User: The target is bis(5'-nucleosidyl)-tetraphosphatase from Methylidiphilum's namesake genus, Methylacidiphilum, and the starting design is a 74-residue minibinder. How does it sit?

Target: MRKITRAAGFVIYKEEKGKPLYLLLRAYRNWDFPKGTIQSGESDFEAALRETEEETALNCFEFPFNQESKETDFYSKGKISKFFIAKLKEGEPVLRPSPELGRAEHHEWRWVNFEEALKLLPTHLIPILQWANARICSIETQKEEA

Starting design: NLTPAERREREFWRTVKRYKRALHAKARQGSPGAAREQERTLARHEAYFDANPDLVADMDASDLYGPEGLDEDD

The predicted pose of the binder on its target:
């Protein structure tokens, strides 16, 4: 009951016509970023990479913000999730079957803009999205000044 | 000892676990008839989720579909 589960994942984005699109995954009626429980012997960043590849088959990223991260508040009766930001270089998501289910744990993936992501994501992920969007948009400003 | 809100939340998370167990049991079924029985069970729990959208909003995929907690009893 009071055990805290820690997960790690990525806010994955790509640019389309100079604006970010975010990758969201749907399981049942719940939209989320790719993430999963951190296992013994791996760092938070390693867990995020492993879970992202397992869930989406994506593995070709840049990390414009290195390992800068943000955690959610406490949710789901004892969870905290940490997110890094990843810029997708190549590929489209493929929802792989889990060995236990024989099908994917997620039902759908979608590239969405910031406004749609705000509508789809649960309350505990809104600060994560807002943080990532602000960081991504600041890069555009810095590039223009250079 | 539990408040009504705490009792409601406990029942919700028990239902989530039963849903996960049923889903994994369906995956192990070898016959269409047995799989259809599990589908009816899953649909009943999904109707319960529809009636409790505030609690559903706090779930993620691992709560419903992940392997975590399958061996634990309530």
């Amino acid at each position: 009951m009071r055990k805290i589960t820690r997960a790690a994942g990525f806010v994955i984005y790509k640019e389309e016509k100079g604006k970010p699109l975010y990758l969201l995954l749907r399981a049942y009626r719940n939209w989320d970023f790719p993430k999963g429980t951190i296992q013994s012997g791996e760092s938070d960043f390693e867990a995020a990479l492993r879970e992202t590849e397992e869930e989406t088959a994506l593995n070709c990223f840049e990390f414009p913000f290195n390992q800068e991260s943000k955690e959610t508040d406490f949710y789901s009766k004892g969870k905290i999730s940490k997110f890094f930001i990843a810029k997708l270089k190549e590929g489209e998501p493929v929802l792989r079957p889990s060995p236990e289910l024989g099908r994917a744990e997620h039902h759908e993936w979608r590239w969405v803009n910031f406004e749609e992501a705000l509508k789809l994501l649960p309350t505990h992920l809104i600060p994560i999205l807002q943080w990532a969007n602000a960081r991504i948009c600041s890069i555009e400003t810095q590039k223009e000044e250079a | 000892n539990l408040t009504p809100a705490e009792r409601r939340e406990r029942e919700f998370w028990r239902t989530v676990k039963r849903y996960k167990r049923a889903l994994h049991a369906k995956a192990r079924q070898g016959s269409p008839g047995a799989a259809r029985e599990q589908e009816r069970t899953l649909a009943r729990h999904e109707a319960y989720f529809d009636a409790n959208p505030d609690l559903v909003a706090d779930m993620d995929a691992s709560d419903l579909y992940g392997p975590e907690g399958l061996d634990e009893d309530d």

Reply: All structures and binding effects here are computed, not measured. The binder's E46, F49, V56 and L64 gather around target Y28, while its D50 hydrogen-bonds to that tyrosine and forms a salt bridge with target R29. Binder Y65 lies against target A27, Y28, L101, E105 and H107.

An acidic stretch supplies polar contacts: binder D58 hydrogen-bonds to target S76, D60 pairs with target K35 and K79, and D63 also pairs with K79. From the binder's first helix, L23, H24 and A27 cover target L101.

User: What does Y65K do?

Reply: It brings a large predicted loss against the starting design. The tyrosine in helix 4 offers a broad ring to the target surface around Y28 and L101. A flexible, charged lysine probably cannot replace that packing, and no reliable pose emerges.

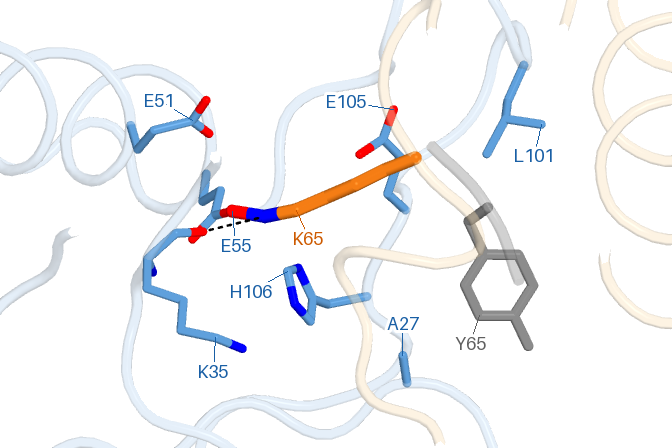
Y65K, with the old side chain in gray, the new in orange, and target residues including A27, L101 and E105 in blue. These views use one predicted model apiece and draw its polar contacts as dashes; the text follows the consensus of the predictions, so the two can differ.

User: And L64P with Y65F?

Reply: Computed binding goes far down, and the binder's placement is uncertain. Phenylalanine keeps the ring but drops the hydroxyl. Proline removes the leucine touching target Y28 and may distort helix 4, though this trial cannot separate the changes.

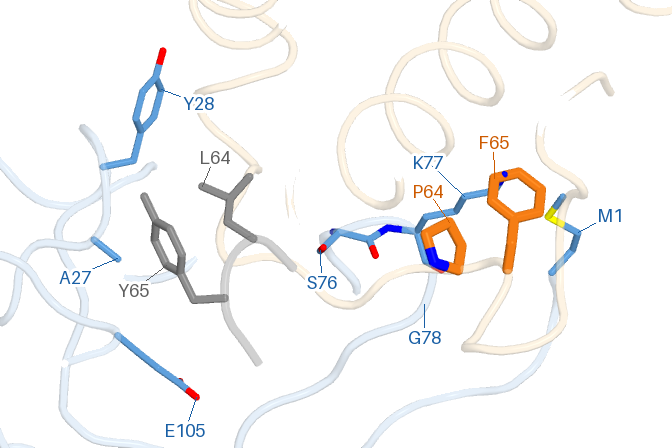
Y65F and L64P laid onto the earlier pose, with target A27, Y28 and E105.

User: What about F49I with A61Y?

Reply: The pair ranks lower, with no dependable pose. Originally, F49 in helix 2 meets target Y28, and A61 in helix 4 meets target H106. Losing an aromatic partner or crowding a small alanine site could each be responsible.

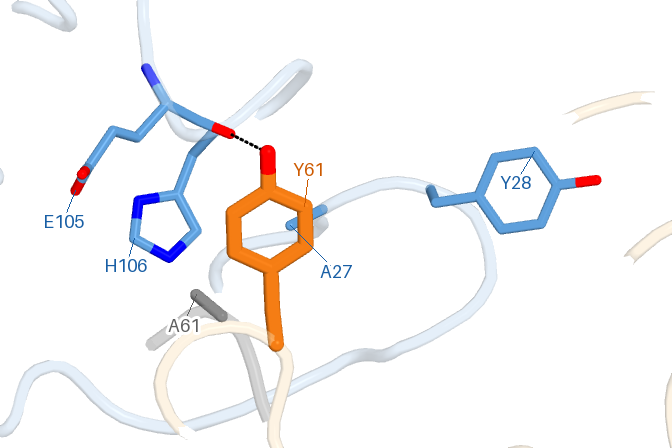
A61Y with target A27, Y28, E105 and H106.

User: How do D58M and P67K fare?

Reply: They rank about level, so neither loop change is kept. Methionine rests against target Y75 and S76 but gives up the aspartate's hydrogen bonding, while K67 adds a salt bridge to target E100. Binder D50 and D60 also lose hydrogen bonds to target Y28 and Y75, respectively. Gains and losses may cancel.

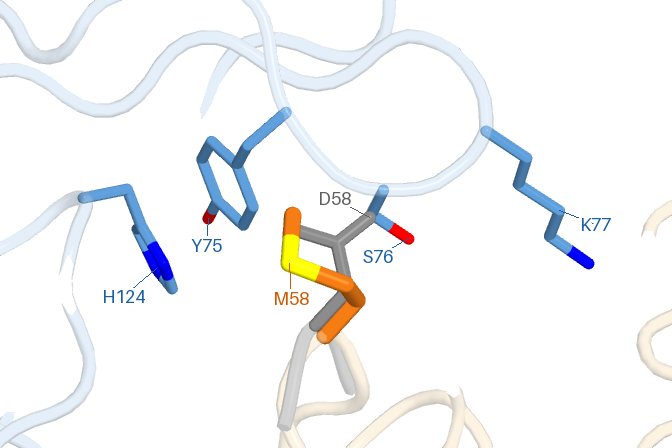
D58M with target Y75, S76, K77 and H124.

User: What happens with E9F and Y65E?

Reply: The predicted loss is large, leaving no trustworthy pose. E9 in helix 1 only grazes target K77, whereas Y65 is well packed. Replacing that ring with an acid near target E105 seems the likelier cause, though it is not isolated.

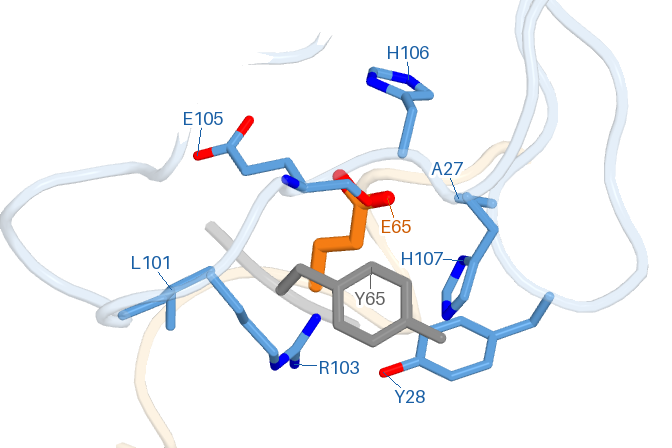
Y65E with target Y28, L101, E105 and H107.

User: And D58E with L64A?

Reply: This variant ranks far lower and cannot be placed reliably. Glutamate keeps the charge, but its extra length may upset hydrogen bonding to target S76. Alanine removes most of the hydrophobic side chain that meets target Y28. Either could matter.

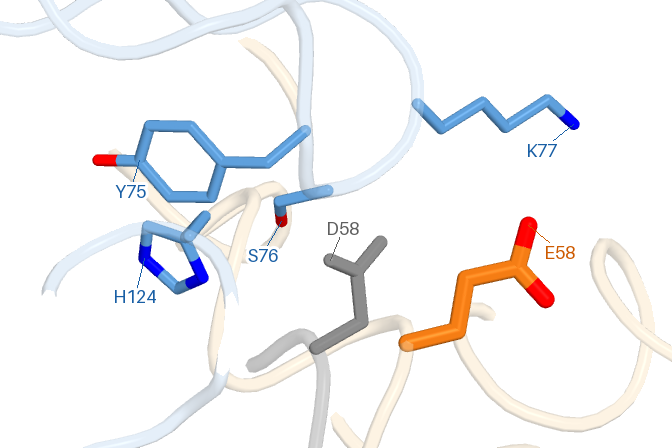
D58E laid onto the earlier pose, with target Y75, S76 and K77.

User: What do L64I and Y65R give?

Reply: Computed binding goes down. Isoleucine still touches target Y28. Arginine contacts target E105 and H107 and adds hydrogen bonds there, but loses the tyrosine's packing against target A27, Y28 and L101. It also brings positive charge near target R103. The new polar contacts apparently do not make up the difference.

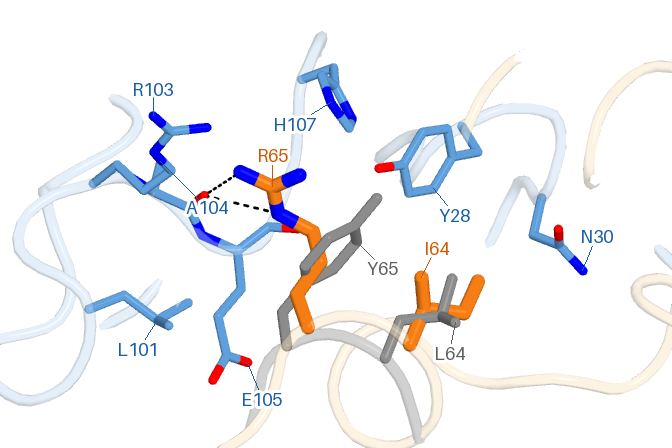
Y65R and L64I with target Y28, R103, E105 and H107.

User: How about A27Y and D60K in the binder?

Reply: Together they rank far lower, without a settled pose. Lysine reverses the charge of a loop residue that pairs with target K35 and K79, which probably creates repulsion. The tyrosine in helix 1 may also crowd target L101.

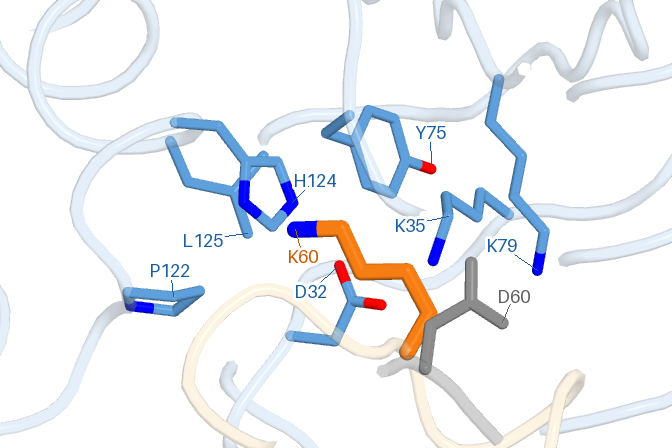
D60K laid onto the earlier pose, with target D32, K35, Y75 and K79.

User: What comes of E9W with D60Y?

Reply: A large predicted loss follows, and the new contacts are uncertain. Tyrosine cannot reproduce the salt bridges from D60 to the target's lysines. That seems more important than tryptophan at the peripheral position 9, but both change together.

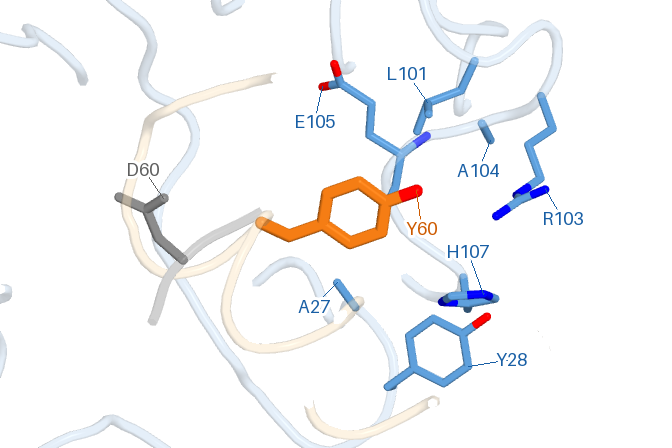
D60Y with target A27, Y28, L101 and E105.

User: And N1H?

Reply: Computed binding is essentially unchanged. Neither asparagine nor histidine makes lasting target contact at this end of the binder. The starting design remains the running best.

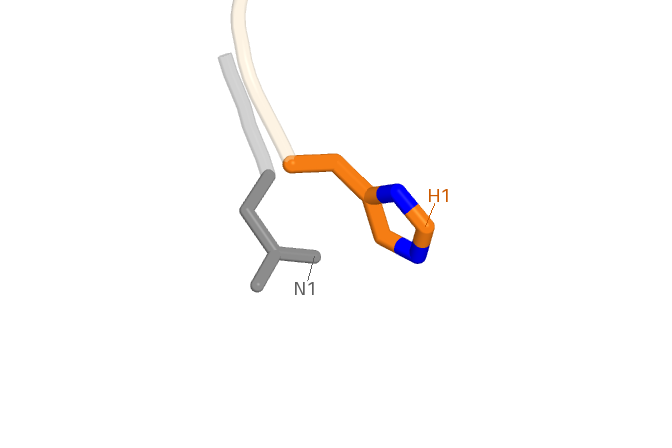
N1H, with no target residue close enough to draw.

User: How does D60F with E68L compare?

Reply: It ranks far lower, with no clear placement. Both loop acids become hydrophobic. E68 only brushes target T37, so losing the pairing of D60 with target K35 and K79 is the more plausible explanation.

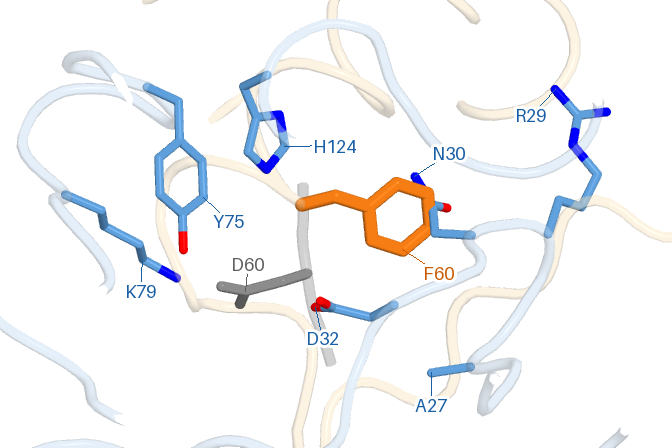
D60F laid onto the earlier pose, with target D32, Y75 and K79.

User: What about D50T with D60E?

Reply: Computed binding drops sharply, and no pose is convincing. Threonine in helix 2 cannot keep the salt bridge to target R29. Glutamate preserves the charge at binder position 60, but may fit poorly between the target's lysines and its acidic D32. The trial leaves open which matters more.

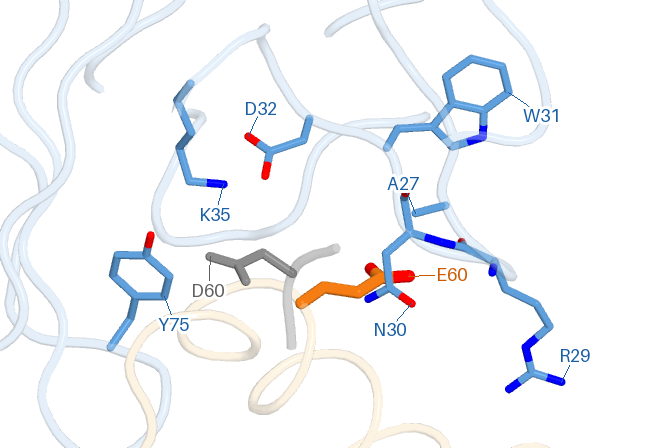
D60E laid onto the earlier pose, with target D32, K35 and Y75.

User: And D58V with G66Y?

Reply: These give a large predicted loss and an unresolved pose. Valine lacks the polar side chain that bonds to the backbone of target S76. Binder G66 hardly reaches target E105, but a bulky replacement could crowd it or restrict the binder's backbone.

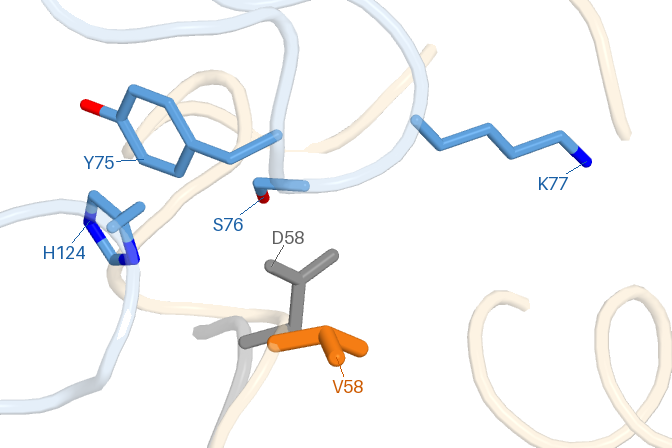
D58V laid onto the earlier pose, with target Y75, S76 and K77.

User: What does D60K do alone?

Reply: It ranks far lower, again without a reliable pose. This change is therefore enough for a large predicted loss without A27Y. Target K35 and K79 appear to favor a short acid here, consistent with every replacement tried.

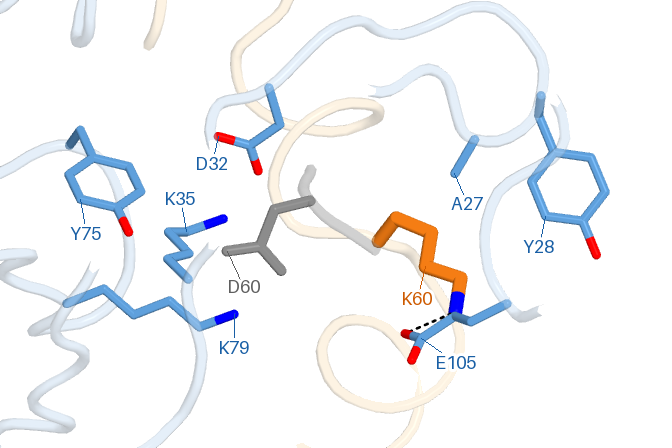
D60K with target D32, K35, Y75 and K79.

User: How does E46K fare?

Reply: It gives a predicted gain and becomes the running best. The glutamate in helix 2 lies against target Y28, whereas the lysine only skims target R29. Binder L42 now meets target Y28, while D50 loses its hydrogen bond there and D60 loses packing against target K79. These contacts do not clearly explain the gain.

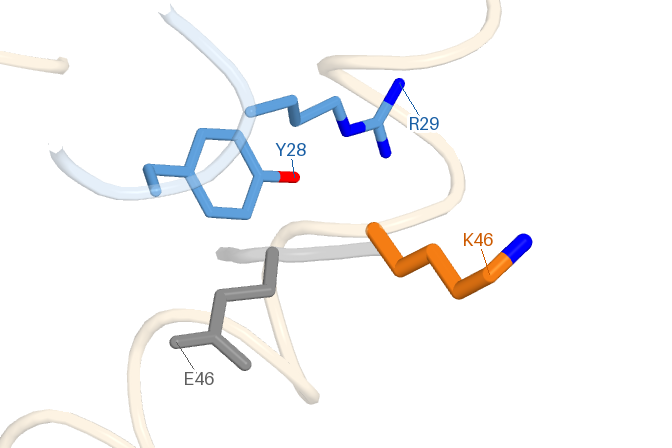
E46K with target Y28 and R29.

User: And adding S62K with P67S to that design?

Reply: Computed binding goes far up, and both changes are kept. In the E46K design, S62 of helix 4 makes only glancing contact with target K79. Lysine instead lies along target E105 and forms a salt bridge with it. Serine at loop position 67 keeps the proline's contact with target E100.

Elsewhere, binder H24 gains a hydrogen bond to the backbone of target E100, L42 shifts from target Y28 to R103, K46 meets target Y28, and W13 leaves target S76. The new charge pair is a plausible contributor, but neither change is tested alone.

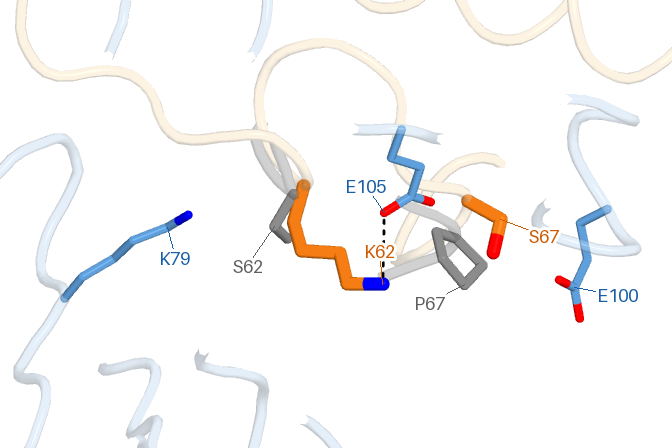
S62K and P67S with target K79, E100 and E105.

User: Which design is best overall?

Reply: The one carrying E46K, S62K and P67S ranks far higher than the start, and its interface is predicted with confidence.

Final design: NLTPAERREREFWRTVKRYKRALHAKARQGSPGAAREQERTLARHKAYFDANPDLVADMDAKDLYGSEGLDEDD

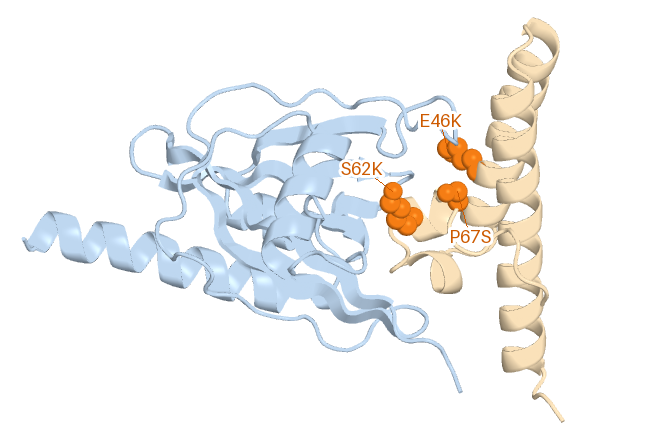
The final complex, with the target pale blue, the binder pale orange, and the side chains changed by E46K, S62K and P67S as orange spheres.

User: What does this target want from a binder?

Reply: The predictions favor hydrophobic packing around target Y28, supplied by binder F49, V56 and L64, and a tyrosine at binder position 65 against target L101, E105 and H107. Helix 1 adds further cover for target L101.

Around that packing, they favor matched charges: binder D60 with target K35 and K79, binder D63 with target K79, and binder D50 with target R29. Lysine at binder position 62, facing target E105, is favored alongside serine at 67. Lysine at 46 is also favored, for unclear reasons.

The clearest things to avoid are lysines at binder positions 60 and 65, each a large predicted loss alone. Paired changes also caution against other replacements there, and against proline or alanine at binder position 64.